An isoleucine just past a proline-rich stretch of loop sat at the center of this site, with two acidic residues close behind it. The target was a peptidoglycan-binding domain-containing protein from Streptomycetaceae, and the binder was an 80-residue minibinder. All structures here were modelled, so every effect on binding is a prediction, not a measurement.

Target sequence: MRTLFTGITRKAGIAVAAAGIATGIMAGTATASTSAGWIGPGQTNNSHGVWCVQAAINASPVPTPILDEDGRYGSKTEAGIKAFQKYYHLTTNGKADGIVGPKTGNKVWDLDDNSTYCYTYVPTTY

Starting binder: QSEEEKLMDKLLIQKVAYKIAKEEGIPFKYSKKGNGIILESKEDFYKVVEIASELLPDFSKKEIKEIIAEENPELFEELQ

Computed backbone of the complex, before any changes:
């Protein structure tokens, strides 16, 4: 039994509820993630945060080209973010804006396995 | 099959190859111009194809091989 595609072949690979409850509780978490720079056109684009976004998109079931996990925000990464937002309904007025704020960041961090590293650099509401 | 559906199929297969390489510890580089990964050897390439064909029964092994090979032209230069 191969489980490499839990996101693609197993839509019930919804660890979302568990991730939001189990890890976002820690007292120290509010200071890093809530103050993390945003990612997108004209945003801070911290290289560690961009890397976390790229890794999450590559791990996701969203049909995108495999992004260079190089921490550099470019057109391929922007297109990947927009596809990711459309797939997960993380849009504003029906449009994917290519900007990773806390709403999109929550899903990115979930796909990064609630990594403490990515919590530091990806904006979330947790 | 529409052009969009063909693209989606290719992207799916490339994402499978990426996940296989990651999980099996197979070294790879990112394709700067393409959609997938660049493997270091023919042995690694065929290993990825074999595993992918088991995971993607809706696609023939030949089809999977051809799509993954699109990102690996240098592995097969001497084969014409």
């Amino acid at each position: 039994m191969r489980t490499l595609f839990t996101g693609i072949t197993r839509k019930a690979g919804i660890a979302v509820a568990a991730a939001g409850i189990a890890t976002g509780i820690m007292a120290g978490t509010a200071t890093a993630s809530t103050s993390a720079g945003w990612i997108g056109p004209g945003q801070t684009n911290n290289s560690h945060g961009v890397w976390c976004v790229q890794a999450a998109i590559n791990a996701s079931p969203v049909p995108t080209p495999i992004l260079d996990e190089d921490g550099r925000y470019g057109s391929k990464t922007e297109a990947g973010i927009k596809a990711f937002q459309k797939y997960y309904h993380l849009t504003t007025n029906g449009k994917a804006d290519g900007i990773v704020g806390p709403k999109t960041g929550n899903k990115v961090w979930d796909l990064d396995d609630n990594s403490t590293y990515c919590y530091t650099y990806v904006p979330t509401t947790y | 099959q529409s052009e969009e559906e063909k693209l989606m199929d290719k992207l799916l297969i490339q994402k499978v190859a990426y996940k296989i390489a990651k999980e099996e510890g197979i070294p790879f580089k990112y394709s700067k111009k393409g959609n997938g990964i660049i493997l270091e050897s023919k042995e690694d390439f065929y290993k990825v194809v074999e595993i992918a064909s088991e995971l993607l029964p809706d696609f023939s092994k030949k089809e999977i091989k051809e799509i993954i090979a699109e990102e690996n032209p240098e592995l097969f230069e001497e084969l014409q």

That isoleucine was the target's Ile66, in a loop running from Ser60 to Glu69. The binder laid its first helix along this loop and brought a loop of its own against the Ile66 to Glu69 end. Each candidate carried binder substitutions and was compared with the working design, meaning the best one up to that point.

The first candidate was N35Y. Asn35, in the binder's loop, rested against target Pro65 and shared a backbone-to-backbone hydrogen bond with Ile66. The substitution was computed to be unfavorable, and the starting design stayed. Tyrosine kept both interactions, but binder Ser31 and Gly34 lost their backbone hydrogen bonds to target Lys76, and binder Lys15 lost contact with Asn58. The larger ring may have unsettled its surroundings in this particular sequence.

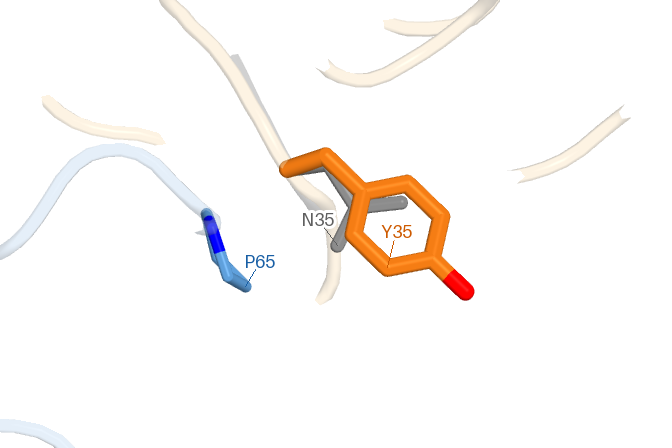
N35Y beside target Pro65, with the old binder overlaid on the new pose; in the close-ups, old side chains are gray, new ones orange and target residues blue. Here and below, any dashes link polar atoms that lie close in one sampled model; only those that persist from model to model count as bonds in the text.

Next came K19Q+L55S. Lys19, on the first helix, only grazed target Ala59, while Leu55, on the second, lay against target Phe5. The modelled interaction got stronger, and this became the working design. Gln19 hydrogen-bonded to the backbone of target Asn58, Ala59 and Ser60, Ser55 only brushed Leu4 and Phe5, and binder Ser31 lost its bond to Lys76. An amide suits the exposed backbone at the end of a helix, so Gln19 was the likelier contributor, although the two substitutions were never separated.

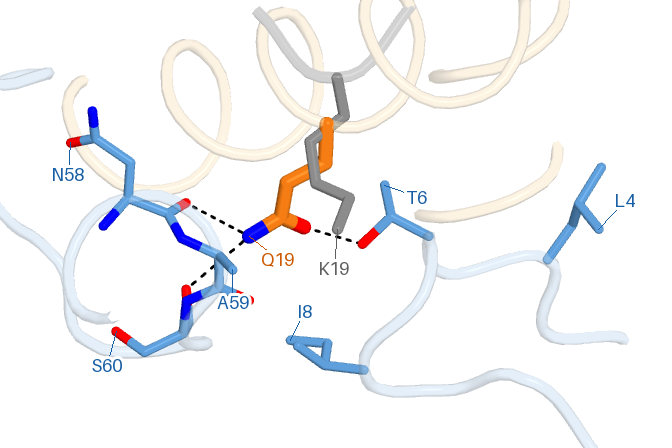
K19Q with target Asn58, Ala59 and Ser60, along with Leu4, Thr6 and Ile8.

L11Q replaced a first-helix leucine that covered target Pro63, Thr64 and Pro65. It was predicted to be severely damaging and was dropped. Glutamine still reached Pro63 and Thr64 but not Pro65, and the binder moved. Its Gly34 gained a backbone bond to Ile66, while its Lys15 lost Ile66 and its Tyr30 lost Asp68 and Glu69. Proline rings offer a largely nonpolar surface, which probably suited leucine better than an amide.

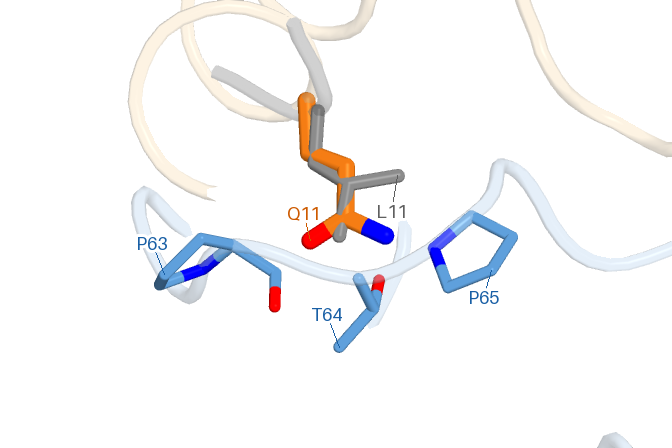
L11Q against target Pro63, Thr64 and Pro65.

K15Y+E23L changed two positions on the first helix. Lys15 hydrogen-bonded to the backbone of target Ile57 and Val62, bonded to Thr64, and lay against Asn58 and Ile66; Glu23 had no consistent target contact. The pair was computed to be highly unfavorable and was discarded. The binder could no longer be placed reliably, so there were no new contacts to read. Suspicion fell on position 15, since tyrosine cannot reproduce the way a lysine ammonium group donates to several oxygens at once.

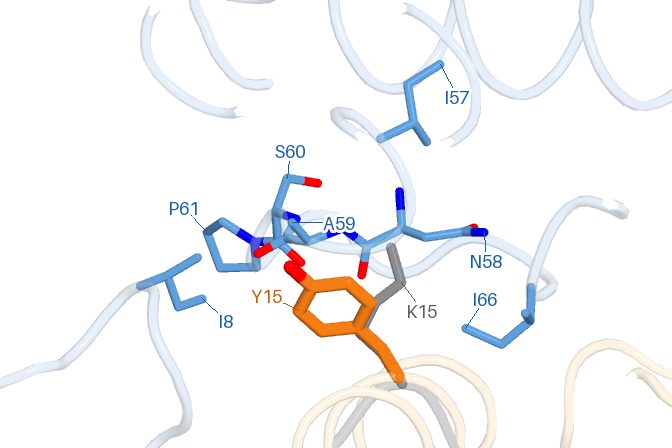
K15Y overlaid on the earlier design's pose, near target Ile57, Asn58, Ser60 and Ile66.

L12A trimmed a first-helix leucine that in the working design made only glancing contact with target Phe5, Pro61 and Pro63. It was predicted to be tolerated, with essentially no change, and was not adopted. Alanine retained a faint touch on Pro63. Unlike its neighbor Leu11, this leucine apparently contributed little.

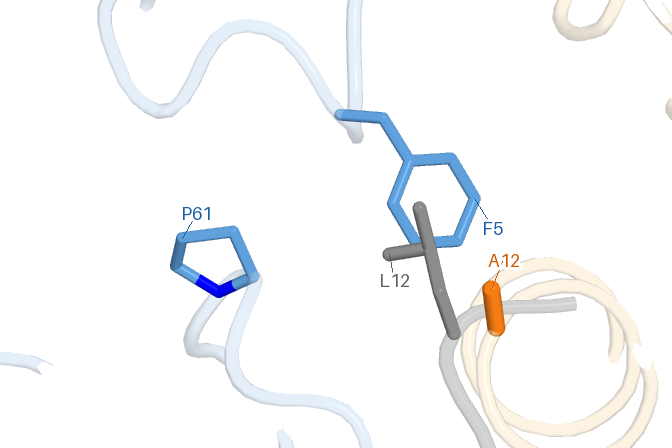
L12A with target Phe5 and Pro61.

In K15W+N35L, the binder gave up Lys15, with its bonds to target Ile57, Val62 and Thr64, and Asn35, which met Pro65 and the Ile66 backbone. The modelled interaction got much weaker, leaving the working design as it was. No dependable binding arrangement emerged. An indole is probably too bulky and too poor in hydrogen-bond donors to stand in for that lysine, though Leu35 may have shared the blame.

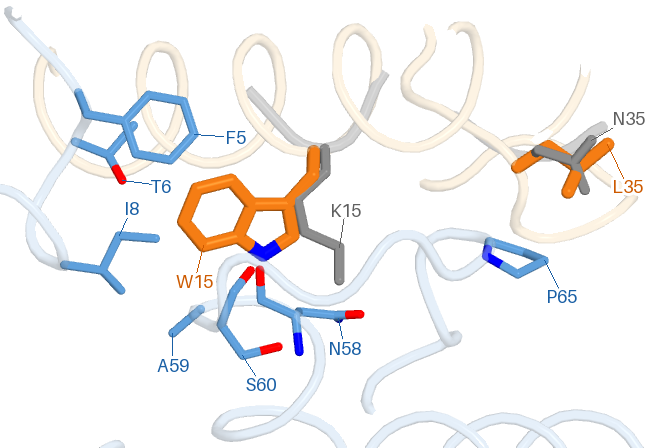
K15W+N35L overlaid on the earlier design's pose, with target residues including Asn58, Ala59, Ser60 and Pro65.

Q14L altered a first-helix glutamine that just skimmed target Ile66. This was predicted to be advantageous and was carried forward. Leucine skimmed Ile66 just as lightly, so the contacts did not explain the gain.

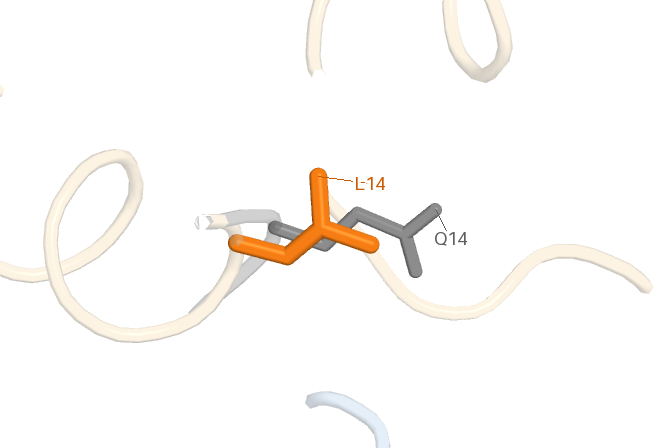
Q14L, with no target residue close enough to be drawn.

The following candidate was Q19T+Y30R. Binder Gln19 was bonded to the backbone of target Asn58 and Ala59, and Tyr30, in the binder's loop, spread across Ile66, Leu67, Asp68 and Glu69. The combination was computed to be strongly unfavorable and was set aside. Thr19 bonded only to Asn58. Arg30 formed a salt bridge with Asp68 and still met Ile66, now with a backbone hydrogen bond, but left Leu67 and Glu69. Binder Lys15 gained a bond to Ser60 and Leu12 met Pro61, while both Lys15's contact and Asn35's bond with Ile66 disappeared. The new polar links apparently could not repay the lost ring coverage and the shorter reach at position 19.

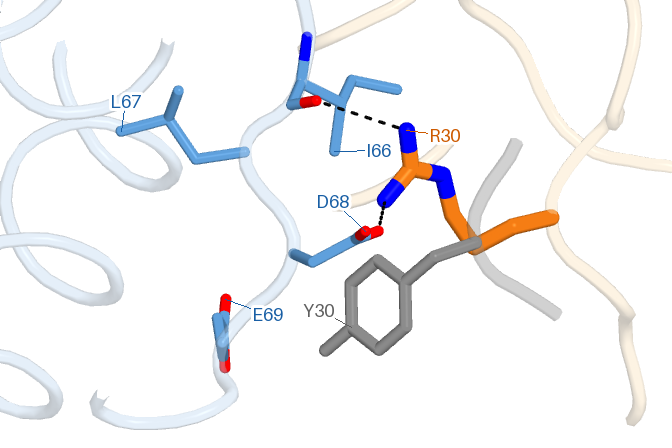
Y30R beside target Ile66, Leu67, Asp68 and Glu69.

K15N+Y30W exchanged both the binder lysine, then bonded to target Ile57, Ser60, Val62 and Thr64, and the tyrosine lying over Ile66 through Glu69. The effect was predicted to be very damaging, and neither was kept. The model gave no trustworthy placement, and this pair alone could not show which substitution was responsible.

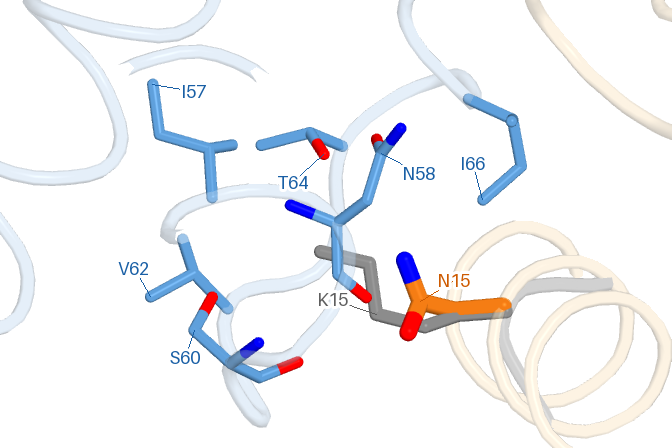
K15N overlaid on the earlier design's pose, among target Ile57, Asn58, Ser60, Val62, Thr64 and Ile66.

K15N was then tried alone, removing the same hydrogen bonds and the lysine's contact with target Asn58 and Ile66. The modelled interaction again became far weaker, and Lys15 stayed. Once more the binder found no reliable position. This substitution was therefore sufficient for the loss, leaving Trp30 unjudged. Asparagine can donate hydrogen bonds, but it is short and neutral, and the cluster of target oxygens probably needed lysine's reach and compact charged tip.

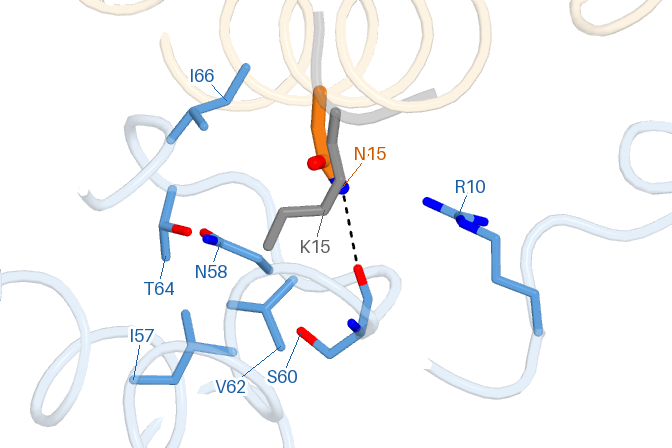
K15N with target Arg10, Ile57, Asn58, Ser60, Val62, Thr64 and Ile66.

L11R+E23D replaced the binder leucine over target Pro63, Thr64 and Pro65 and shortened Glu23, which had no lasting contact. It was computed to be markedly unfavorable and was not retained. Arg11 touched the same stretch and added a hydrogen bond to the Pro63 backbone, while Asp23 remained uninvolved. Even so, the binder settled differently, and its Tyr30 lost Leu67. Together with L11Q, this suggested that a polar side chain at position 11 disturbs how the helix sits on the prolines.

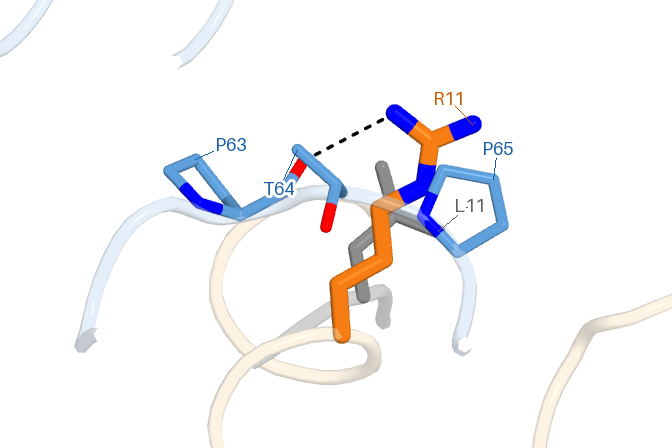
L11R against target Pro63, Thr64 and Pro65.

L12K+E23A+N35Y made three substitutions at once. Binder Leu12 now lay against target Ile8, Glu23 was still unengaged, and Asn35 met Pro65 and the Ile66 backbone. The set was computed to be favorable and became the working design. Lys12 only brushed Pro63, Ala23 made no regular contact, and Tyr35 preserved the asparagine's interactions. These contacts offered no clear explanation. Since N35Y alone had been predicted to hurt the starting design, either its effect depended on the surrounding sequence or the other substitutions outweighed it.

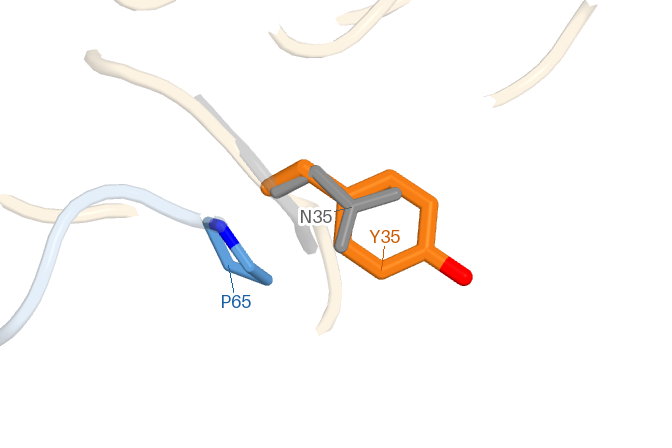
N35Y beside target Pro65.

With L11M+Y18R+G36D, the binder lost Leu11 from the target's prolines, along with Tyr18, a first-helix residue that lay against Asn58 and Ile66 and hydrogen-bonded to Glu69. It also lost Gly36, a loop residue in slight contact with Ile66. The candidate was predicted to be heavily damaging and went no further. No credible complex was obtained. Losing the ring at 18 or crowding the loop at 36 could each have mattered, so methionine's own effect remained unknown.

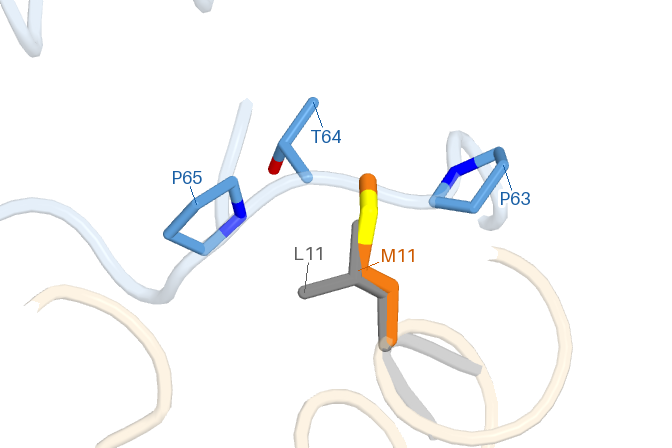
L11M overlaid on the earlier design's pose, beside target Pro63, Thr64 and Pro65.

L14V+Y30R paired a change at binder Leu14, which grazed target Ile66, with removal of the tyrosine spanning Ile66 through Glu69. The modelled interaction weakened sharply, and the working design stood. Val14 still grazed Ile66. Arg30 contacted Ile66 and Leu67 and made a salt bridge with Asp68, but lost Glu69 and came near the like charge of target Lys76. The binder shifted, and its Lys15 lost contact with Val62. Arg30 had now appeared in two large predicted losses, which suggested that the flat ring mattered more than a charge pair, though it was never tested alone.

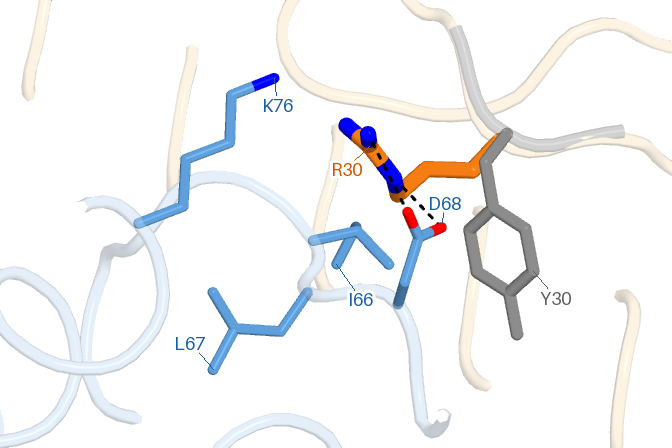
Y30R with target Ile66, Leu67, Asp68 and Lys76, the old binder overlaid on the new pose.

L14N put a small polar residue in place of that same binder leucine at the edge of target Ile66. It was predicted to be tolerated, with no real gain or loss, and Leu14 was kept. Asn14 touched Ile66 just as faintly. Binder Tyr30 gained a hydrogen bond to Glu69 and Lys32 a salt bridge with Asp68, while Lys15 lost its nonpolar contact with Val62. Hydrophobicity alone was thus an unlikely explanation for the earlier Q14L result.

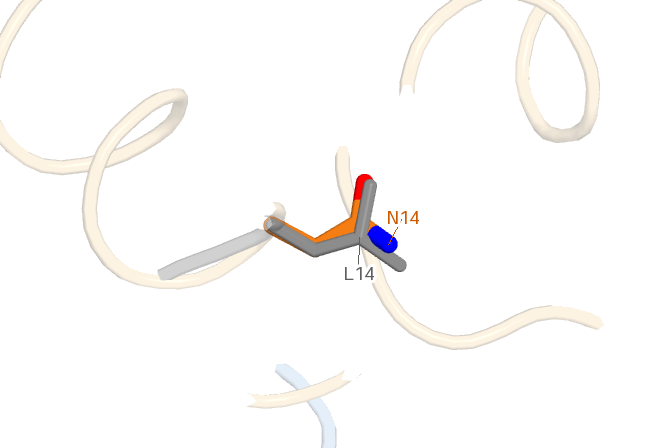
L14N, with the old binder overlaid on the new pose and no target residue near enough to be drawn.

L11D+K15R+Y18W changed one face of the binder's first helix: Leu11 on the target's prolines, Lys15 bonded to Ile57, Val62 and Thr64, and Tyr18 against Asn58, Ile66 and Glu69. It was computed to be very unfavorable and was rejected. The binder had no well-defined placement. Aspartate would be a poor match for proline rings, and the larger residues may not have fitted, but this candidate could not show whether arginine alone can replace Lys15.

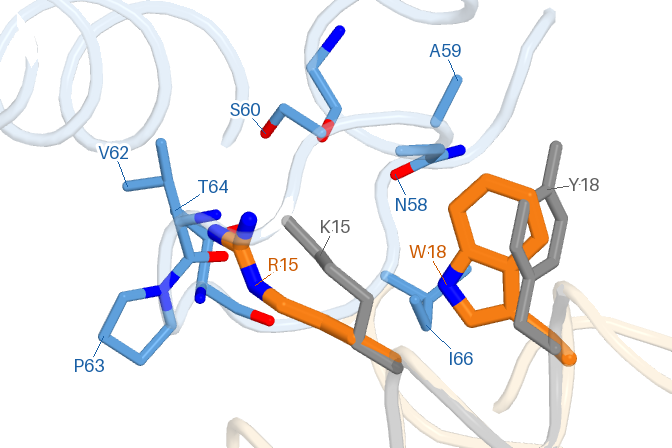
K15R+Y18W overlaid on the earlier design's pose, with target residues including Ile57, Asn58, Val62, Thr64 and Ile66.

The best design overall carried L12K+Q14L+K19Q+E23A+N35Y+L55S. Its modelled interaction was far stronger than that of the starting design, and its interface was predicted with confidence.

Final binder: QSEEEKLMDKLKILKVAYQIAKAEGIPFKYSKKGYGIILESKEDFYKVVEIASESLPDFSKKEIKEIIAEENPELFEELQ

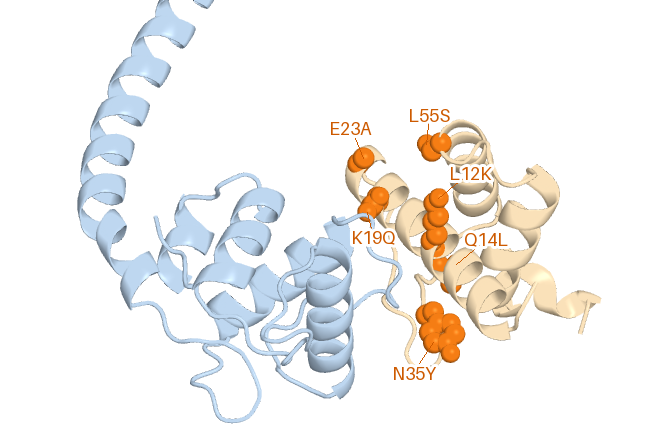
The whole final complex, with the target pale blue, the binder pale orange and the side chains that differ from the start as orange spheres.

Taken together, the predictions favored a binder with lysine at position 15, reaching the backbone of target Ile57 and Val62 and bonding to Thr64. They favored leucine at 11 over Pro63 to Pro65, with Met8 alongside on Pro63. Tyrosines at 18 and 30 flanked target Ile66, and both Tyr18 and binder Lys22 engaged Glu69, although neither of those two was varied alone. Glutamine at 19 suited the backbone of target Asn58 to Ser60. Position 35 supplied a backbone bond to Ile66 with either asparagine or tyrosine, while positions 12, 14 and 23 had little direct role.

The predictions argued against shortening Lys15 or putting polar or charged residues at 11 and, less directly, against aromatics at 15 or arginine at 30. An added salt bridge or hydrogen bond did not rescue candidates that disturbed the fit along the target's loop.